# Reshaping a minibinder for a bacterial tetraphosphatase

The surface covered by this minibinder was a mostly helical patch on the symmetrical bis(5'-nucleosyl)-tetraphosphatase of Bacillota. It ran from a short loop containing proline and glycine across helices where hydrophobic side chains mingled with arginines and acidic residues.

Target sequence: MIDLARIEEALRCRLDDERLRHTRGVVDAAVAMARRWGADPEKARLAALLHDYAKGLPPERLLELGRRFGVIADPAEEAFPDLLHAPVGAELVREEGLARDPEVLAAIRWHTTGTPGMGLLEKVIWLADMIEPGRDFPGVEILRRLAERDLDEALLAGLDHTIAYVLRTGRLLHLGSVRTRNWLLAERRRAGKPWPVPAVSSAW

Starting binder, 74 residues: NKKEEVLREFKRIFEDFADDFFWSIELFLYLYETSDDDDDDEDLFEDFMKELEKYMDSFAKRFEKPFEELFDDD

Folding the sequences together gives this model.
């Protein structure tokens, strides 16, 4: 069990006001989804509070810590070190004693790309980061509605949207996101369950 | 030239809007076609229409910047 006052102090040392507002939004969305889908709401609160712990670090610091912790897994991360904030953040949170629960740490570690086989808490945090009340992109309200109906459908739609955005904007695509998306799609196909149609490629 | 640059920016703004708009439509249709709750259908449609209005407003604002650049002398 972790003292929330200590966590809030640590966050103020790392995150500016805009990032703190986002973090509070993620907490709200994550707790609500945890209750809806049967994840532990207090684990969701803790993971959401800490998910961006390393977000404010300069790129060279993220690379240094990524190498020290041995968490660099994709060439994209060296080219765009901000992609390391999730795995580096999880290691910093553990090292500084802000969270020790492996489930909470995994939710922090995988909150940007997901990972194949990820559990309910990881899914909740990934999606909460994308749909928290402060997010304002076309389709977000419909995605929030889907998230209330089926977590995995919303997650798949969100992964597809993110991948399409990365490709459209010419940014480097992290292969972890692709692996997660394909794992989830394959699981739904095996179960005979529906999934949202990718919008751009099927818009004929 | 300056006019050609502004027209390319207009086209890019349209293309971005079209992509996001079609994604929103596909998601709406998916939810509508797979919904079992008639009351949910009406609420879903209302949410979609509110979101559409909001993004039409945002889309219009994105055009203002390239238009201003036409009148921005060196």
């Amino acid at each position: 069990m972790i003292d929330l006052a200590r966590i809030e102090e640590a966050l103020r040392c790392r995150l500016d006001d805009e990032r703190l507002r986002h973090t509070r939004g993620v907490v709200d969305a994550a707790v609500a989804m945890a209750r809806r889908w049967g994840a532990d709401p207090e684990k969701a609160r803790l993971a959401a509070l800490l998910h961006d712990y390393a977000k404010g670090l300069p790129p060279e610091r993220l690379l240094e810590l990524g190498r020290r912790f041995g968490v660099i897994a994709d060439p994209a991360e060296e080219a765009f070190p901000d992609l390391l904030h999730a795995p580096v953040g999880a290691e910093l949170v553990r090292e500084e004693g802000l969270a020790r629960d492996p489930e909470v740490l995994a939710a922090i570690r995988w909150h940007t790309t997901g990972t194949p086989g990820m559990g309910l808490l990881e899914k909740v945090i990934w999606l909460a980061d994308m749909i928290e009340p402060g997010r304002d992109f076309p389709g977000v309200e419909i995605l929030r509605r889907l998230a209330e109906r089926d977590l995995d459908e919303a997650l798949l739609a969100g992964l597809d949207h993110t991948i399409a955005y990365v490709l459209r904007t010419g940014r480097l695509l992290h292969l972890g996101s692709v692996r997660t998306r394909n794992w989830l799609l394959a699981e739904r196909r095996r179960a005979g369950k529906p999934w949202p149609v990718p919008a751009v490629s099927s818009a004929w | 030239n300056k006019k050609e640059e502004v027209l390319r920016e207009f086209k890019r703004i349209f293309e971005d809007f079209a992509d996001d708009f079609f994604w929103s439509i596909e998601l709406f249709l998916y939810l509508y076609e797979t919904s079992d709750d008639d009351d949910d259908d009406e609420d879903l449609f209302e949410d979609f229409m509110k979101e559409l209005e909001k993004y039409m407003d945002s889309f219009a604002k994105r055009f203002e910047k390239p238009f201003e650049e036409l009148f921005d002398d060196d």

All structures and binding outcomes described here were computed, not measured. A script chose the substitutions and made each mutant from the incumbent, meaning the best design up to that point.

## E26→Y and L31→I

The mutant with E26→Y and L31→I was predicted to bind less avidly than the starting design, which remained the incumbent. In the binder's first helix, an acid became an aromatic residue and a leucine became its beta-branched isomer. Neither design could be placed reliably on the target, so contacts offered no explanation.

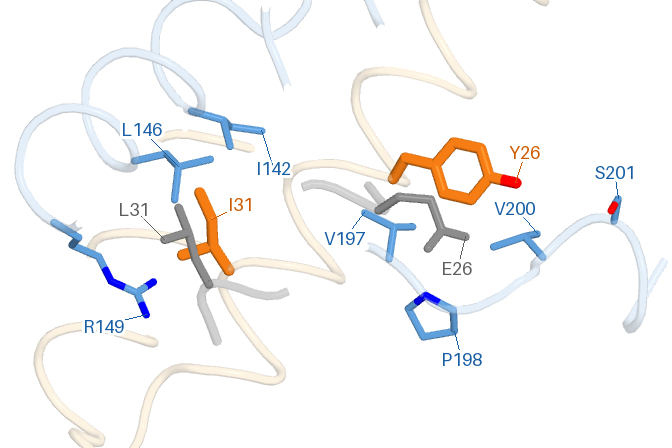
Binder substitutions E26→Y and L31→I with target residues including I142, L146 and R149, showing old side chains in gray, new ones in orange and the target's in blue. Here and below, any dashes link polar atoms that lie close in one sampled model; a bond that most other predictions lack is treated as absent in the text.

## D43→E

With D43→E, the modelled complex was about as stable as before. The longer acid, in the binder's second helix, formed a salt bridge with target R145, whereas the starting design had no settled position. That pairing brought no clear advantage, and the substitution was not kept.

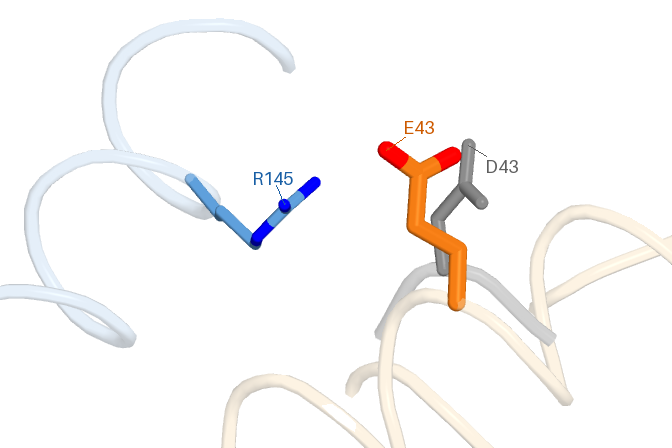
Binder substitution D43→E beside target R145.

## W23→L, L31→E and E51→D

Applying W23→L, L31→E and E51→D reduced predicted binding. The first helix lost a large aromatic ring and traded a leucine for a charge, while an acid in the second helix became shorter. With no dependable placement before or after, the loss could not be traced to any contact, and the starting design stayed.

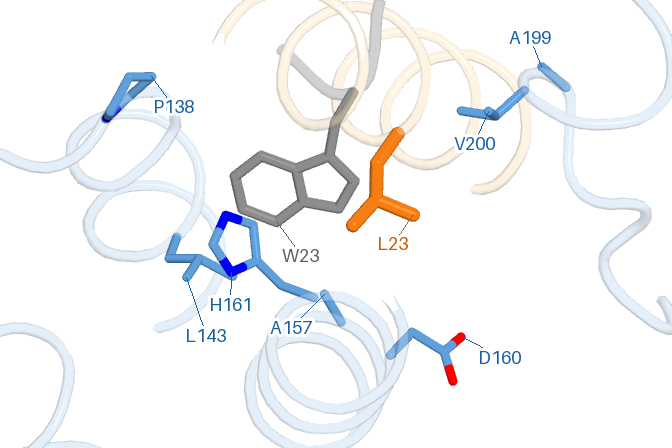
Binder substitution W23→L with target residues including A157, D160 and H161.

## L27→Y and D43→K

Computationally, the binder carrying L27→Y and D43→K bound less favorably than the incumbent and was discarded. It had a bulkier side chain in the first helix and a reversed charge in the second. Lysine might have been repelled by target R145, which glutamate at that position had reached, but the binder's placement was too uncertain to tell.

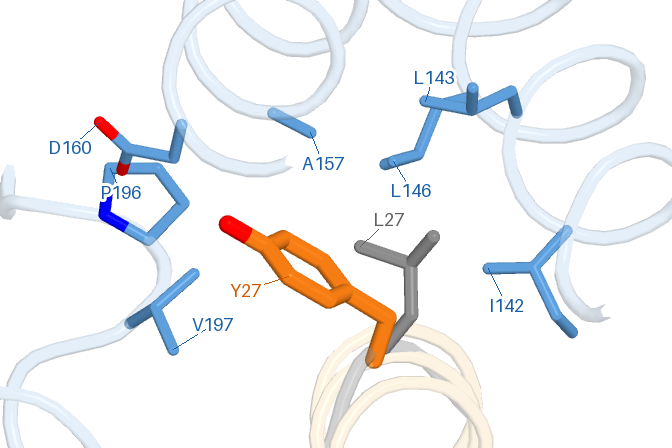
Binder substitution L27→Y with target residues including I142, L143 and L146.

## D47→L

The D47→L mutant was expected to bind more avidly than the starting design and became the incumbent. The binder now took up a defined position, with the new leucine in its second helix resting against target E141, I142 and R145.

Leucine probably suited this spot because it could cover both the isoleucine and the hydrocarbon stems of the charged neighbors. Aspartate offers little nonpolar surface and is costly to remove from water.

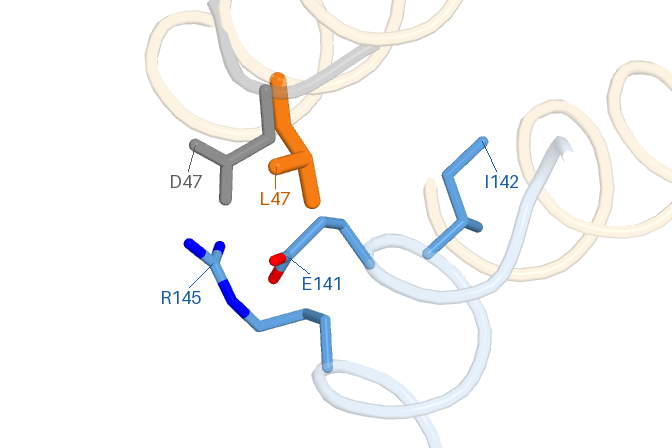
Binder substitution D47→L with target E141, I142 and R145.

## Y30→K and Y55→A

Together, Y30→K and Y55→A strengthened the predicted complex, and both were carried forward. In the first helix, Y30 had lain against target L146, E153 and P196 and hydrogen-bonded to E153. Lysine kept the L146 contact and formed a salt bridge with E153. In the second helix, alanine still touched target P138, as the much larger Y55 had.

Elsewhere, binder W23 reached target M130, and binder L27 and E51 met target G139. Binder E51 also escaped a close approach to the like-charged target E141, although binder T34 and D40 lost polar links to target R149 and R145, respectively. Better charge matching may have helped, but neither substitution was tested alone.

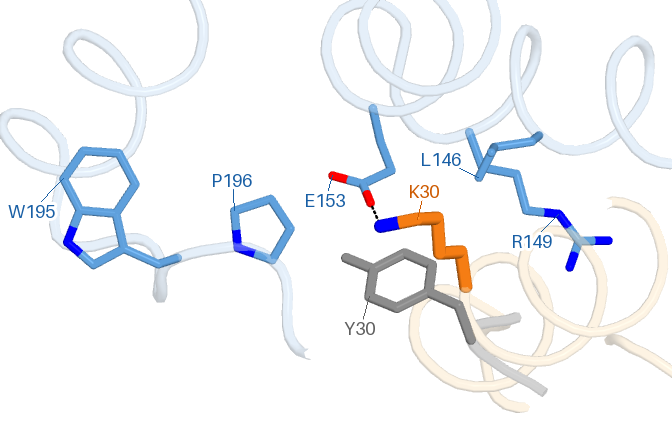
Binder substitution Y30→K with target residues including L146, E153 and P196.

## E51→H

With E51→H applied, computed binding was reduced, so the glutamate stayed. From the second helix, E51 had hydrogen-bonded to the backbone of target G139 and V140 while nestling against G139, E141 and I142. Histidine kept the G139 bond but lost the one to V140, and it leaned on P138 and I142.

A carboxylate can accept hydrogen bonds from neighboring backbone NH groups at the start of a helix, an arrangement that histidine probably could not reproduce. Other contacts shifted too, and a new salt bridge between binder D20 and target R168 did not compensate.

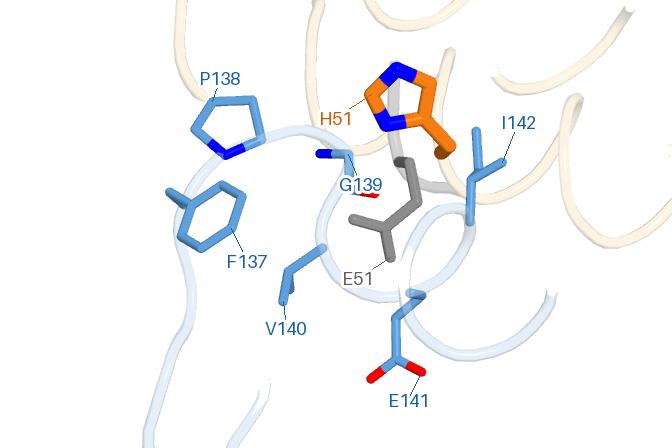
Binder substitution E51→H with target residues F137 through I142.

## D19→K

In the calculations, the binder carrying D19→K compared unfavorably with the incumbent and was set aside. D19, in the first helix, had lain against target R168 and formed a salt bridge with it. Lysine instead hydrogen-bonded to target H161 and touched A164, while binder L27 lost contact with target G139. Putting a positive charge near the arginine plausibly cost more than the new contacts returned.

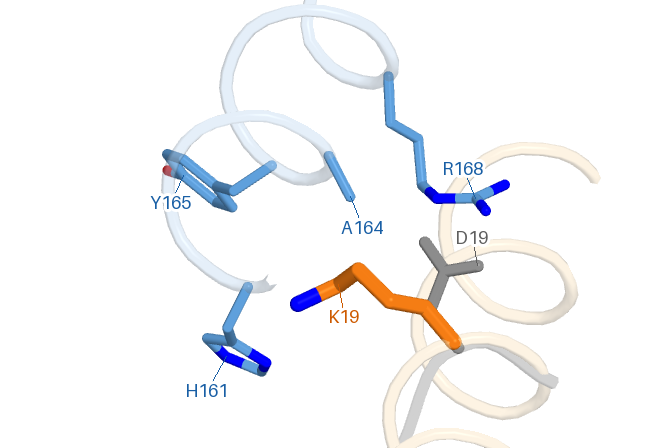
Binder substitution D19→K with target H161, A164, Y165 and R168.

## E15→A and I25→T

The mutant with E15→A and I25→T was predicted to bind about as well as the incumbent, which kept its place. Before and after, binder position 15 only grazed target R168, and position 25 made no lasting contact. Binder F22 picked up a contact with target A199, without evident benefit. Both substituted sites in the first helix appeared peripheral to the interface.

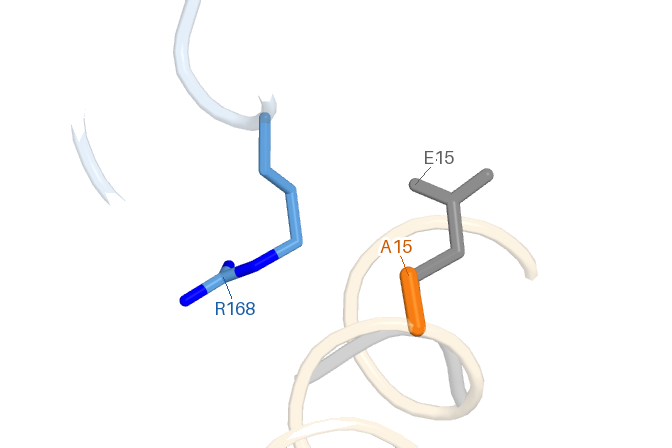
Binder substitution E15→A with target R168.

## D19→F and P66→A

Owing to D19→F and P66→A, the modelled complex grew stronger, and this mutant became the incumbent. Phenylalanine gave up the salt bridge to target R168 but spread its ring across H161, A164 and R168. Binder T34 also gained contact with target R149.

The salt bridge at position 19 was therefore dispensable here, and the contrast with lysine suggested that this patch preferred a broad, uncharged side chain to a positive one. Position 66 stayed clear of the target, but removing proline may have steadied the second helix, so the credit could not be divided.

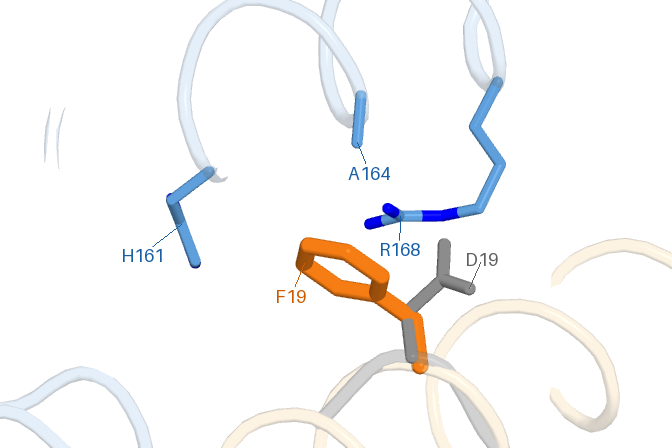
Binder substitution D19→F with target H161, A164 and R168.

## S24→T, K30→R and D43→E

With S24→T, K30→R and D43→E in place, predicted binding was enhanced, and all three were retained. Arginine moved the salt bridge at binder position 30 from target E153 to D160 and lay along E153, A157 and P196. Binder E43 paired with target R145, where the shorter aspartate had made no consistent contact. Threonine, like serine before it, merely brushed target P138, G139 and I142.

Binder W23 also gained contacts with target D160 and A164. The longer reach of the charged side chains was a plausible source of the gain, although D43→E alone had made little difference to the starting design.

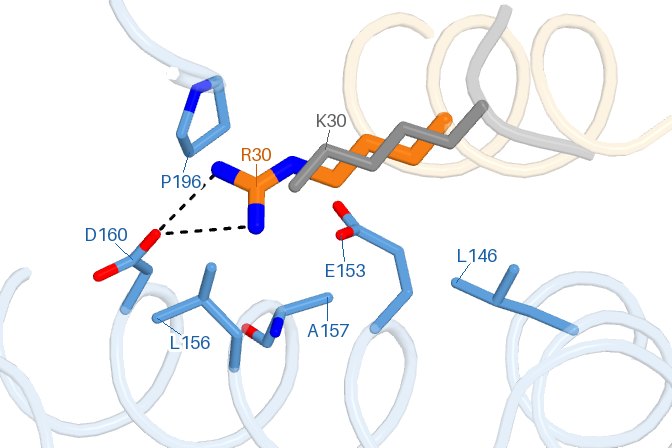
Binder substitution K30→R with target residues including E153, A157, D160 and P196.

## R12→F and E51→H

Computationally, the binder carrying R12→F and E51→H bound far less favorably than the incumbent and was rejected. In the first helix, phenylalanine only skimmed target R168, where R12 had lacked a steady partner. Histidine preserved the packing against target G139, E141 and I142, yet again lost the backbone bond to V140.

Binder W23 shifted from target A164 to A157, and binder K54 from target P138 to the backbone of D136. The missing V140 bond was a likely contributor, though it did not explain why the drop was so large.

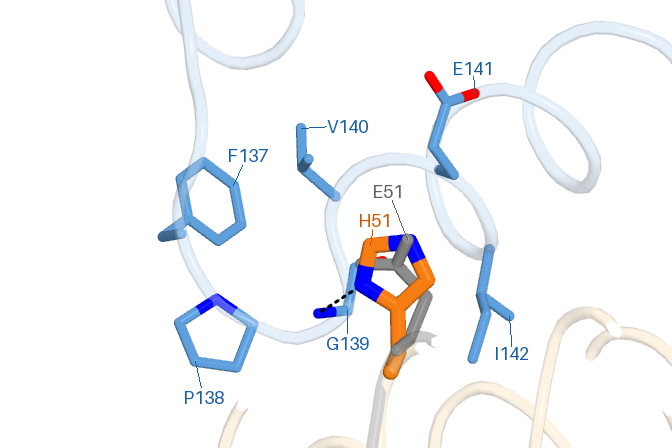
Binder substitution E51→H with target residues including G139, V140 and E141.

## R8→F, D16→T and E51→H

The mutant combining R8→F, D16→T and E51→H was expected to bind much less avidly, and the incumbent stood. Position 8, in the first helix, had no regular target contact in either form. Further along that helix, threonine replaced the salt bridge from D16 to target R168 with a glancing touch. Histidine again lacked the bond to target V140, and binder L31 parted from target R149. Weakening polar anchors on separate parts of the site may have compounded the damage.

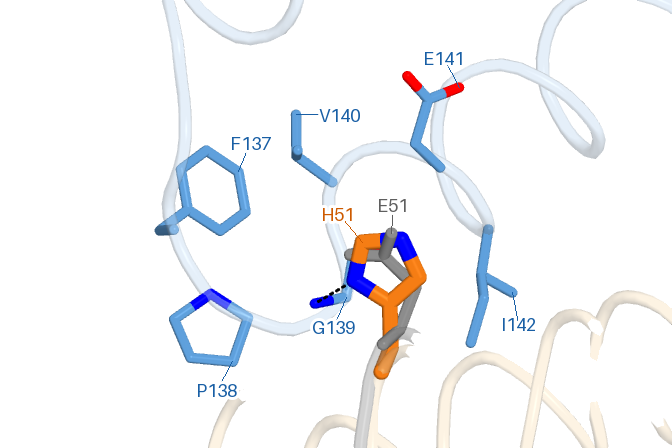
Binder substitution E51→H beside the target stretch from F137 to I142.

## T34→N and E51→H

With T34→N and E51→H, the predicted complex weakened sharply, and neither substitution was kept. T34, in the first helix, had touched target L146 and R149, whereas the more polar asparagine reached only L146. Binder L31 also lost R149, and binder W23 moved from target A164 to A157. Histidine once more missed the target V140 backbone, so looser packing and lost hydrogen bonding could both have contributed.

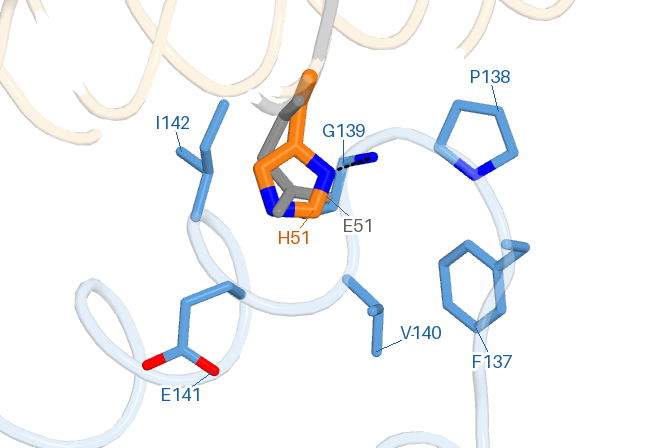
Binder substitution E51→H with target residues including P138, G139 and V140.

## D16→T and E51→H

Applying D16→T and E51→H greatly reduced computed binding, leaving the incumbent unchanged. The salt bridge to target R168 and the hydrogen bond to target V140 both disappeared, and a new salt bridge from binder K50 to target E141 did not make up for them. The steep decline seen earlier with this pair thus did not require R8→F, though the cost of D16→T alone remained unknown.

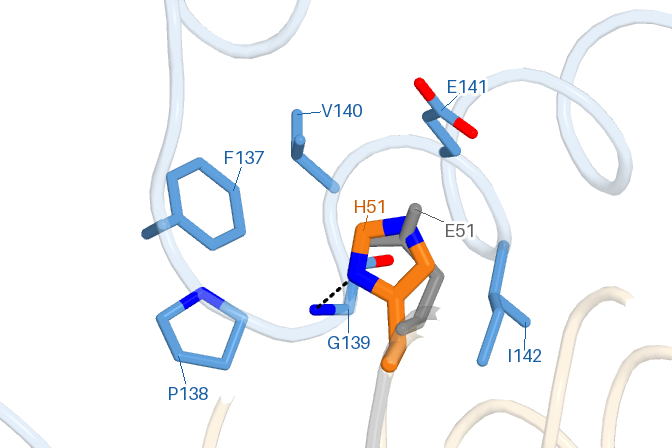
Binder substitution E51→H with target residues including V140, E141 and I142.

## The resulting design

The best design carried D19→F, S24→T, Y30→R (by way of lysine), D43→E, D47→L, Y55→A and P66→A. It was predicted to bind far better than the starting design, with a confidently modelled interface.

Final sequence: NKKEEVLREFKRIFEDFAFDFFWTIELFLRLYETSDDDDDDEELFELFMKELEKAMDSFAKRFEKAFEELFDDD

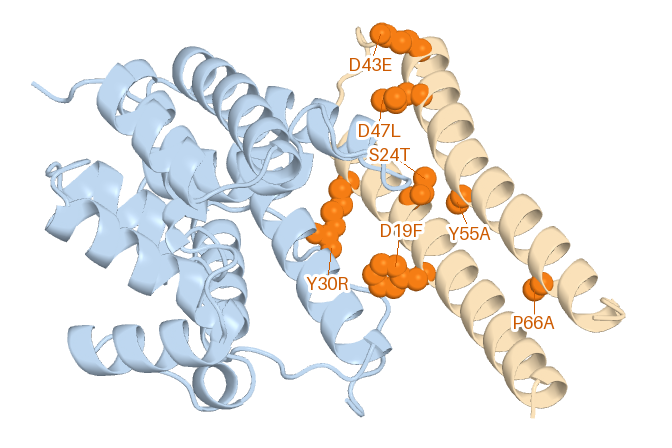
The whole final complex, with the target in pale blue, the binder in pale orange and side chains that differ from the start as orange spheres.

## What the predictions favored

The predictions favored a hydrophobic center bordered by matched charges. Leucine at binder position 47, against target E141, I142 and R145, was the one gain isolated to a single substitution. Binder L27, L31 and T34 extended that packing along the target from G139 to R149, and the aromatic F19 and W23 covered target H161 and A164. Alanine sufficed at binder position 55, beside target P138.

Around this center, the preferred design set acids against the target's arginines: binder D16 with R168, D39 with R149 and E43 with R145. Binder R30 supplied a long, positive partner for target D160. Support for these pairings came from modelled contacts and combined substitutions, so their individual value was less certain.

At binder position 51, the models favored glutamate, hydrogen-bonded to the backbone of target G139 and V140. They argued against histidine there, which accompanied weaker predicted binding every time it appeared, and against lysine at binder position 19, close to target R168.